# Side-chain swaps in a nanobody against a DUF3107 protein

The target is a DUF3107 domain-containing protein from *Pseudoclavibacter*.

Target sequence: MEVRIGIKHAPRELSFETDLTKDDFERIIEEAVEKDAAIVKLHDSKSRSYLVATASILYVELSGDQARRVGFIA

Starting nanobody, numbered sequentially along the chain: QVQLVESGGGLVQAGGTLKLSCAASGSIDRIVRMAWYRQAPGKQRELVASILSNGRINYADSVKGRFTISKDNAENTLYLRMNSLKPEDTAVYYCKALIYGRGVYRFYWGQGTQVTVSS

Modelled complex:
């Protein structure tokens, strides 16, 4: 599943693939917001970790494996 | 494309009651979470209470037993009933929401409503 995160003041989106389901990834974000956590730790499918300031998140777009590649052209 | 508008703030004596409202409008498929935050002058913004789409509610320890969060899903409106108000509750109260619409999860903030509690 592809993850795209808009971050306040960042020059571009943070973009990566995750092995998590949409529901599991949403739960990670929801728990960070519920706990008022300063930082959320995210992992991609290549075992890379991202430390993201929760207050800097503007939006999160979750799409299936091929949502951007269906019929296409990447 | 979503706006959050708070109302119901004002001046009240200690021990009094206020009810805040936060109306969400615009392109909304689902509201994932709504919450009240507050910020006193010179202090960091802090969580007061939150409610999830599944109905789970959390309160800051400083307001438990005095404040009640609720929502009206038909009107996309969040409420905060504040009883037994204290001078330390004086702050600007903000509504925050995580909203799904047009394929994207996005955070929104309201403009805030002032609550002032006199001793």
């Amino acid at each position: 599943m592809e993850v795209r995160i808009g971050i306040k003041h960042a020059p571009r989106e943070l973009s990566f693939e995750t092995d998590l389901t949409k529901d599991d990834f949403e739960r990670i974000i929801e728990e960070a917001v519920e706990k008022d956590a300063a930082i959320v730790k995210l992992h991609d499918s290549k075992s890379r970790s991202y430390l993201v300031a929760t207050a800097s998140i503007l939006y999160v777009e979750l799409s299936g494996d091929q949502a951007r590649r269906v019929g296409f052209i990447a | 494309q979503v706006q959050l508008v708070e109302s119901g703030g004002g001046l009240v004596q200690a021990g009094g009651t206020l009810k805040l409202s936060c109306a969400a409008s615009g392109s909304i498929d689902r509201i994932v979470r709504m919450a009240w935050y507050r910020q006193a002058p010179g202090k960091q913004r802090e969580l007061v209470a939150s409610i999830l789409s599944n109905g789970r509610i959390n309160y800051a320890d400083s307001v438990k037993g005095r404040f009640t969060i609720s929502k009206d899903n038909a009107e996309n409106t969040l409420y905060l009933r504040m009883n037994s108000l204290k001078p330390e509750d004086t702050a600007v109260y903000y509504c925050k929401a995580l909203i799904y619409g047009r394929g994207v999860y996005r955070f929104y903030w309201g403009q805030g409503t002032q609550v002032t509690v006199s001793s």

All structures are computed, and each binding change is a model's judgment of that variant's interface, not a measurement.

## Round 1: R30->D, R33->Y, Y105->F

With R30->D and R33->Y in CDR1 and Y105->F in CDR3, the nanobody is predicted to bind more tightly. Binder residue 105 keeps its backbone hydrogen bond to target V60 and its packing against K22, E26 and V60, and now also reaches target I29 and L62. Losing the hydroxyl plausibly suits these hydrophobic neighbours. Binder L98 and F107 also gain contact with target I29.

The CDR1 swaps look costlier. Binder D30 places a like charge beside target E26, where arginine made a salt bridge, and Y33 still rests on target V33 but lacks arginine's hydrogen bond to its backbone. No swap can be credited alone, and all three enter the baseline.

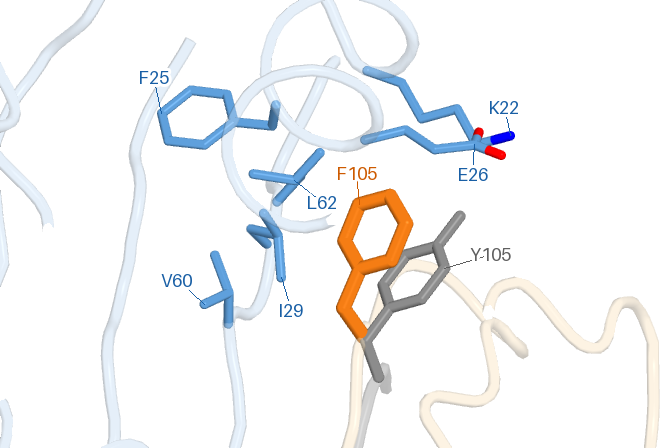
Binder Y105->F among target K22, F25, E26, I29, V60 and L62, with the old side chain gray, the new one orange and target residues blue. Throughout, dashed lines are the polar contacts of just the one model drawn; only those that persist from model to model count as bonds in the text.

## Round 2: L52->F, R56->T, F107->Y

Predicted affinity falls sharply with L52->F and R56->T in CDR2 and F107->Y in CDR3, and the model cannot place the nanobody reliably. In the baseline, binder L52 lies against target E30 and E34, R56 forms a salt bridge with E34, and F107 touches target I29, V33 and I57. Threonine cannot keep the charge pair, and tyrosine brings a hydroxyl to a nonpolar patch. Either could matter, as could the extra bulk at 52. The baseline stands.

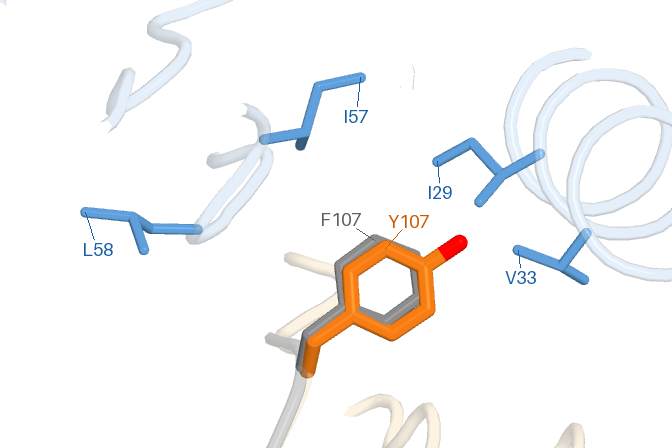
Binder F107->Y, laid onto the baseline pose, with target I29, V33, I57 and L58.

## Round 3: Y33->L, Y100->W, G103->V

The combination of Y33->L, Y100->W and G103->V is computed to be strongly unfavorable, leaving no trustworthy complex. It replaces the binder rings that meet target V33 and K22. It also adds a branched side chain at CDR3 position 103, whose backbone hydrogen-bonds to target L62, and this might strain the loop. The causes cannot be separated, and none of the swaps is kept.

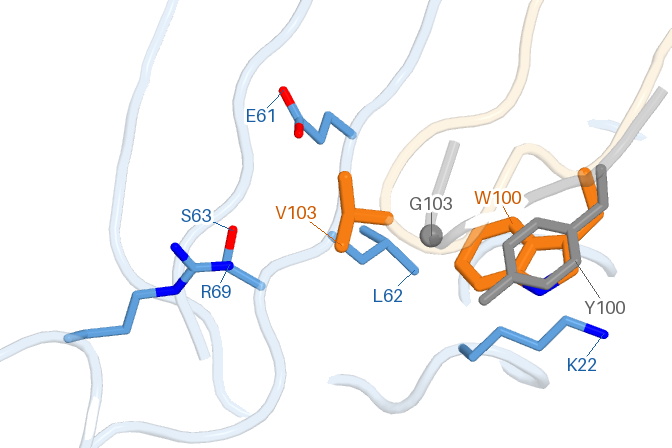
Binder G103->V and Y100->W, overlaid on the baseline pose, near target K22, E61, L62, S63 and R69.

## Round 4: V32->L, L52->N

Carrying V32->L and L52->N, the nanobody is predicted to bind much more weakly, in an uncertain position. Binder V32, in CDR1, packs against target E26 and E30, and L52 against E30 and E34. Glutamates offer nonpolar stems as well as charged tips, so a reshaped residue 32 or a polar residue 52 may cover them less well. Both swaps are discarded.

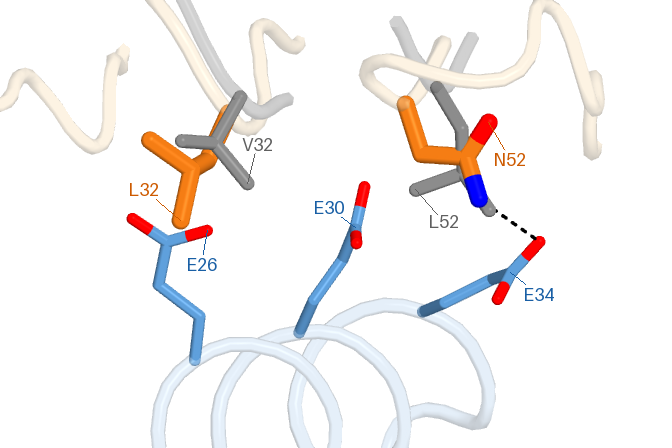
Binder L52->N and V32->L beside target E26, E30 and E34.

## Round 5: L98->E

On its own, L98->E makes predicted affinity fall steeply, and no dependable pose emerges. Binder L98, in CDR3, contacts I29 on the target helix. Glutamate would put a charge against that hydrocarbon side chain, on an already acidic helix, which probably explains the loss. Leucine stays.

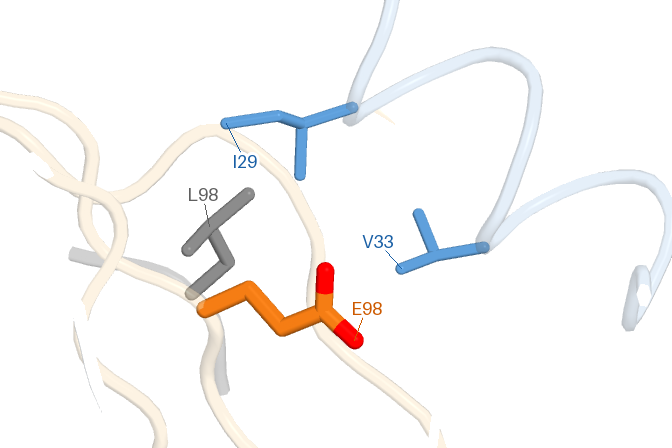
Binder L98->E, superimposed on the baseline pose, with target I29 and V33.

## Round 6: D30->E, Y33->K, Y100->R

The variant with D30->E, Y33->K and Y100->R is predicted to bind far worse, and its placement is unresolved. Binder residue 30 stays acidic, so any repulsion from target E26 likely persists. Lysine removes the ring from target V33, while arginine brings a positive charge toward target K22. Each is a possible liability, and the baseline is unchanged.

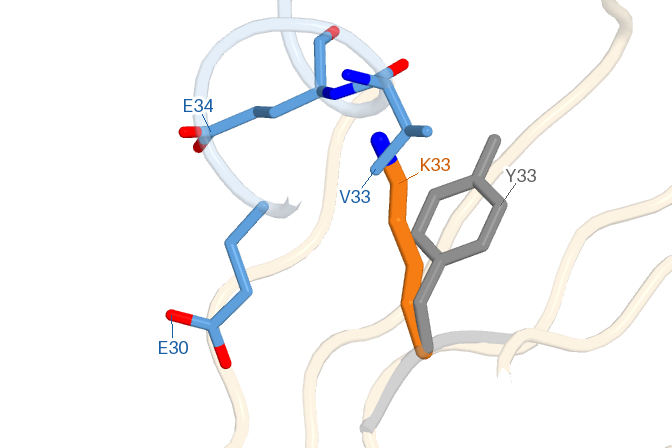
Binder Y33->K, laid onto the baseline pose, near target E30, V33 and E34.

## Round 7: L52->E, F105->Y

Pairing L52->E with F105->Y is computed to be highly unfavorable, with no convincing binding mode. Glutamate at binder position 52 would face target E30 and E34, inviting repulsion. Tyrosine returns a hydroxyl to the ring beside target I29 and L62, but the starting design docks with that residue, which casts somewhat more suspicion on the glutamate. Neither is retained.

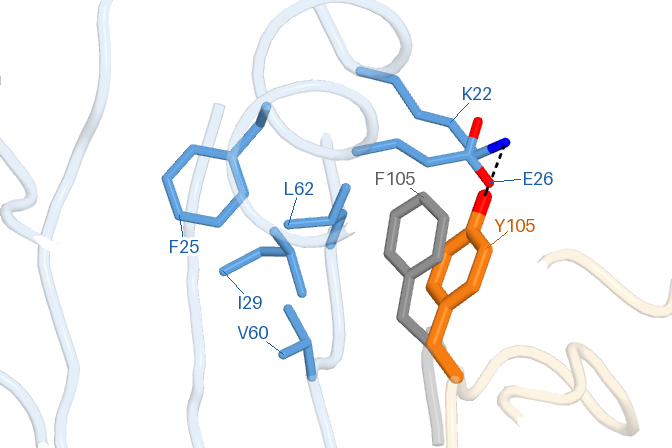
Binder F105->Y among target K22, F25, E26, I29, V60 and L62.

## Round 8: F105->L

With F105->L alone, the nanobody is predicted to bind far more weakly and has no well-defined pose. Binder F105 bridges the target's helix (K22, E26, I29) and strand (V60, L62). Leucine is hydrophobic too, but smaller and not flat, so it probably cannot span both surfaces. The baseline keeps phenylalanine.

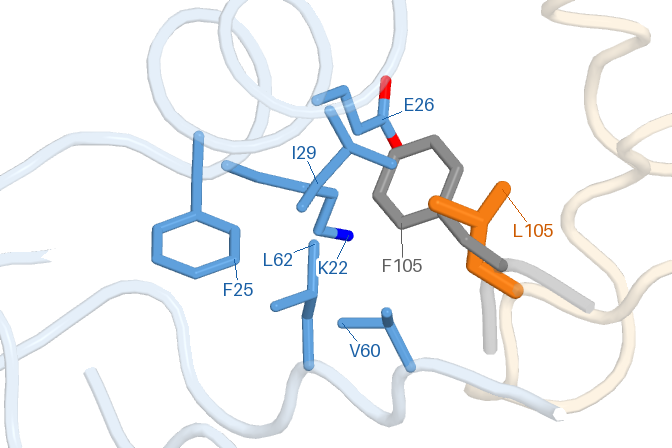
Binder F105->L with target K22, F25, E26, I29, V60 and L62.

## Round 9: F105->V

Predicted affinity falls heavily with F105->V, and the docking is again unreliable. Valine favors strand conformations and could in principle preserve the backbone bond to target V60, but it reaches even less far than leucine. Together, the two swaps suggest that hydrophobicity is insufficient here without a ring's size and shape. Valine is rejected.

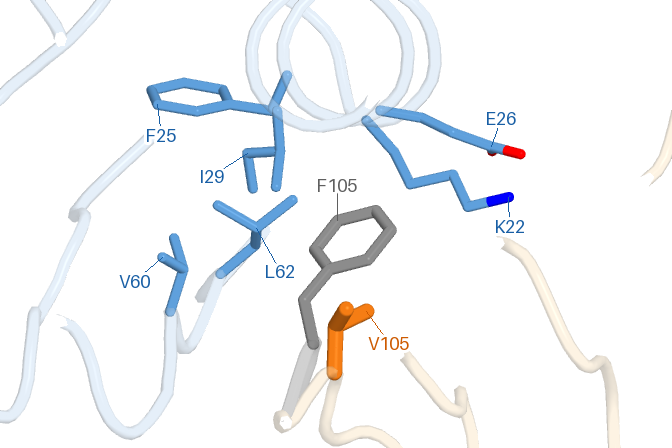
Binder F105->V, overlaid on the baseline pose, among target K22, F25, E26, I29, V60 and L62.

## Round 10: L52->N, L98->P, R106->Y

Together, L52->N, L98->P and R106->Y are predicted to bind much worse, with no credible arrangement of the chains. The swaps alter the binder's contacts with target E30 and E34, I29, and Y59, respectively. Proline also removes a backbone hydrogen-bond donor and could distort the base of CDR3. Blame cannot be assigned, and all three are dropped.

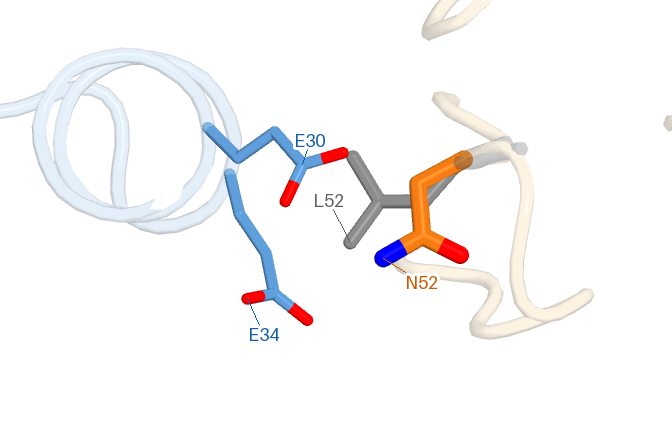
Binder L52->N, superimposed on the baseline pose, beside target E30 and E34.

## Round 11: Y33->F, L98->S

The pair Y33->F and L98->S is computed to be very unfavorable, and the complex is poorly determined. Phenylalanine preserves a ring that could meet target V33, whereas small, polar serine would leave target I29 less covered. Losing binder L98 is the likelier cause, in keeping with round 5, though the Y33 hydroxyl may also matter. The baseline holds.

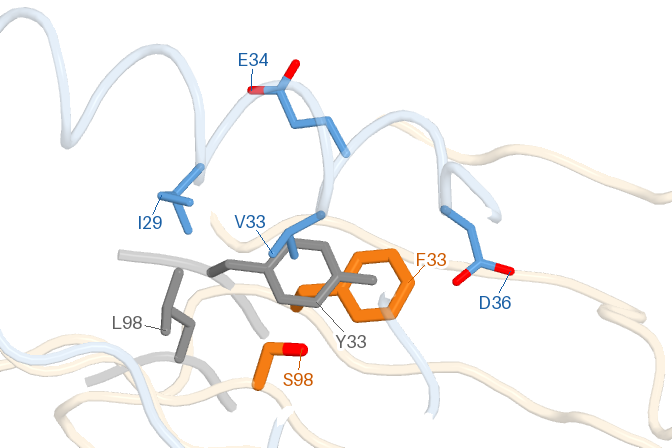
Binder Y33->F and L98->S near target I29, V33, E34 and D36.

## Round 12: V32->I

With V32->I, the nanobody is predicted to bind more tightly. Binder I32 touches target E26 and E30 just as valine does, keeping the branch near the backbone while adding one carbon, which may give a closer fit. Elsewhere, binder F105 gains target F25 and F107 loses target I29, suggesting a small shift in seating. Leucine at 32 appears only alongside L52->N, so the two isomers cannot be fairly compared. I32 joins the baseline.

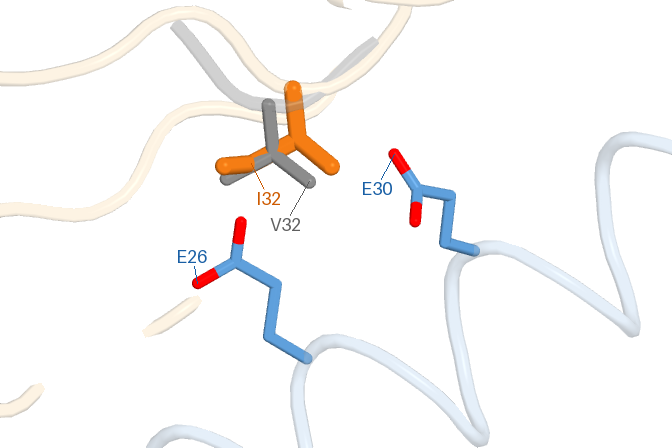
Binder V32->I against target E26 and E30.

## Round 13: G103->D, F105->L

Predicted affinity falls a long way with G103->D and F105->L, and the model settles on no reliable pose. Aspartate adds a charge where the binder backbone pairs with target L62, while leucine removes the ring that now also reaches target F25. Since F105->L is damaging alone in round 8, this says little about position 103. Neither swap goes forward.

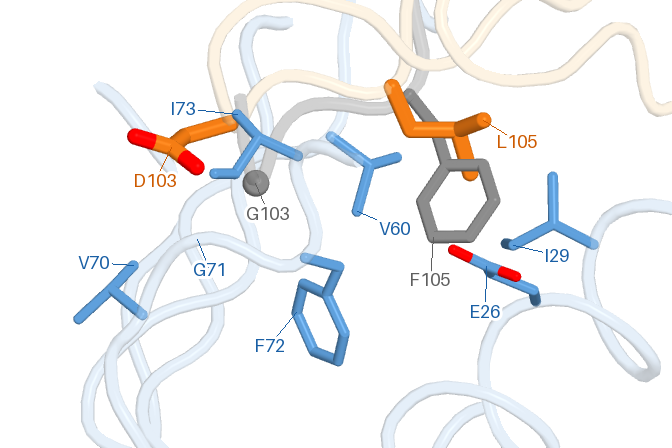
Binder F105->L and G103->D with target E26, I29, V60, V70, G71, F72 and I73.

## Round 14: R56->Y

The single swap R56->Y is predicted to bind far worse. The binder's salt bridge to target E34 gives way to packing on that residue and a hydrogen bond to its backbone. Binder D30 gains a salt bridge with target K22, L52 reaches target V33, and S53 hydrogen-bonds to target E30, while F107 loses V33. These new contacts apparently do not replace the lost charge pair and hydrophobic contact, so more contacts need not mean a better interface. Arginine remains.

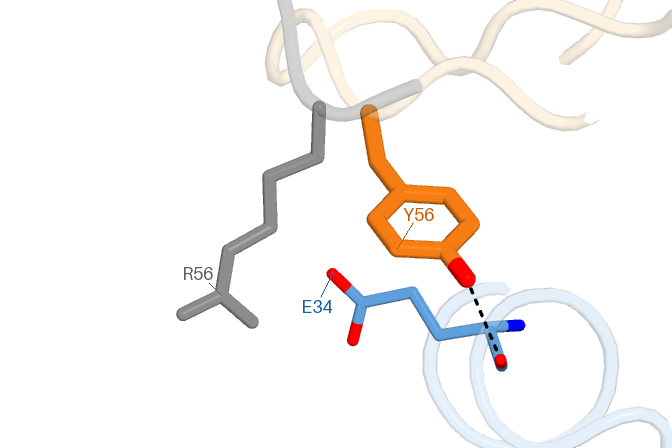
Binder R56->Y beside target E34.

## Round 15: F107->V

F107->V is computed to be severely unfavorable, leaving the binding position in doubt. Binder F107 hydrogen-bonds through its backbone to target L58 while its ring covers target V33 and I57. Valine is probably too short to join helix and strand in this way. The baseline retains the ring.

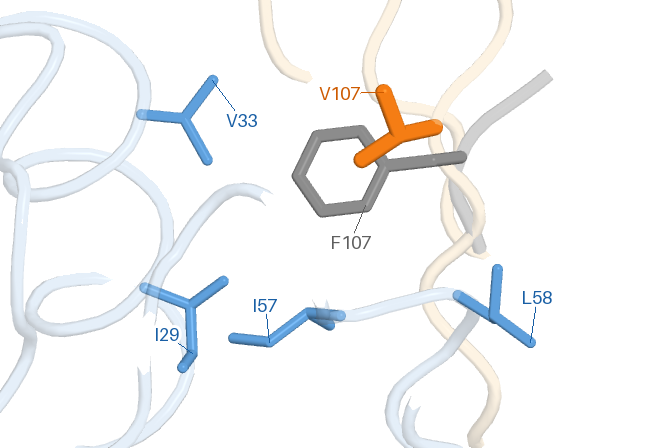
Binder F107->V with target I29, V33, I57 and L58.

## Round 16: D29->S, G103->R

Predicted affinity rises with D29->S and G103->R. Binder residue 29, in CDR1, has no stable target contact before or after, and R103 keeps glycine's backbone bond to target L62, so glycine is not essential there. The one new contact is between binder framework L47 and target D36. The contacts do not readily explain the gain, although both swaps make the binder more positive, which may suit this acidic surface. Both enter the baseline.

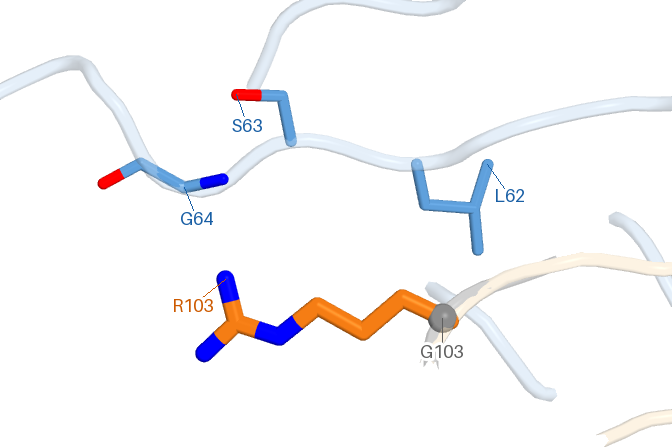
Binder G103->R near target L62, S63 and G64.

## Round 17: Y100->F

With Y100->F, the nanobody is predicted to bind much more weakly and cannot be placed with confidence. Binder Y100 lies against target K22, and phenylalanine removes only its hydroxyl. That group may support the loop or a polar interaction, but the packing contact alone does not explain so large a loss. Tyrosine is kept.

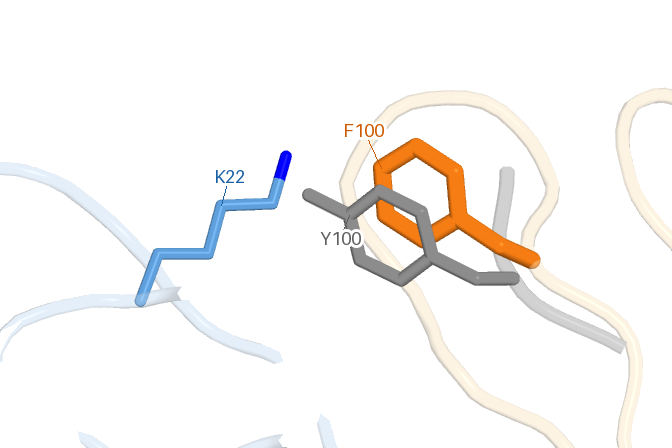
Binder Y100->F beside target K22.

## The resulting design

The best design is the baseline from round 16, carrying D29->S, R30->D, V32->I, R33->Y, G103->R and Y105->F. It is predicted to bind far better than the starting nanobody, with a confidently modelled interface.

Final sequence: QVQLVESGGGLVQAGGTLKLSCAASGSISDIIYMAWYRQAPGKQRELVASILSNGRINYADSVKGRFTISKDNAENTLYLRMNSLKPEDTAVYYCKALIYGRRVFRFYWGQGTQVTVSS

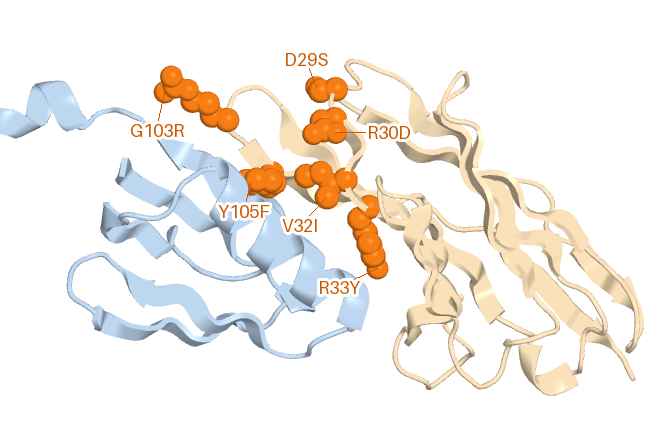
The whole final complex, with the target pale blue, the binder pale orange and side chains that differ from the start as orange spheres.

## What the target wants from a binder

The predictions favor a CDR3 that pairs with the target strand, through backbone bonds from binder 103, 105 and 107 to target L62, V60 and L58, and lays large hydrophobic side chains between strand and helix. Single swaps support phenylalanine at 105 and 107, leucine at 98 against target I29, and tyrosine at 100 beside target K22. Along the acidic helix, they support isoleucine at 32 against target E26 and E30, and arginine at 56 paired with target E34.

Binder Y33, L52 and R103 belong to the best design, but change only in combinations, so their individual value is uncertain. The same holds for D30, which sits beside a like charge.

The predictions argue against shrinking the rings at 105 or 107, placing an acid at 98, removing the hydroxyl at 100, or trading the salt bridge at 56 for aromatic packing.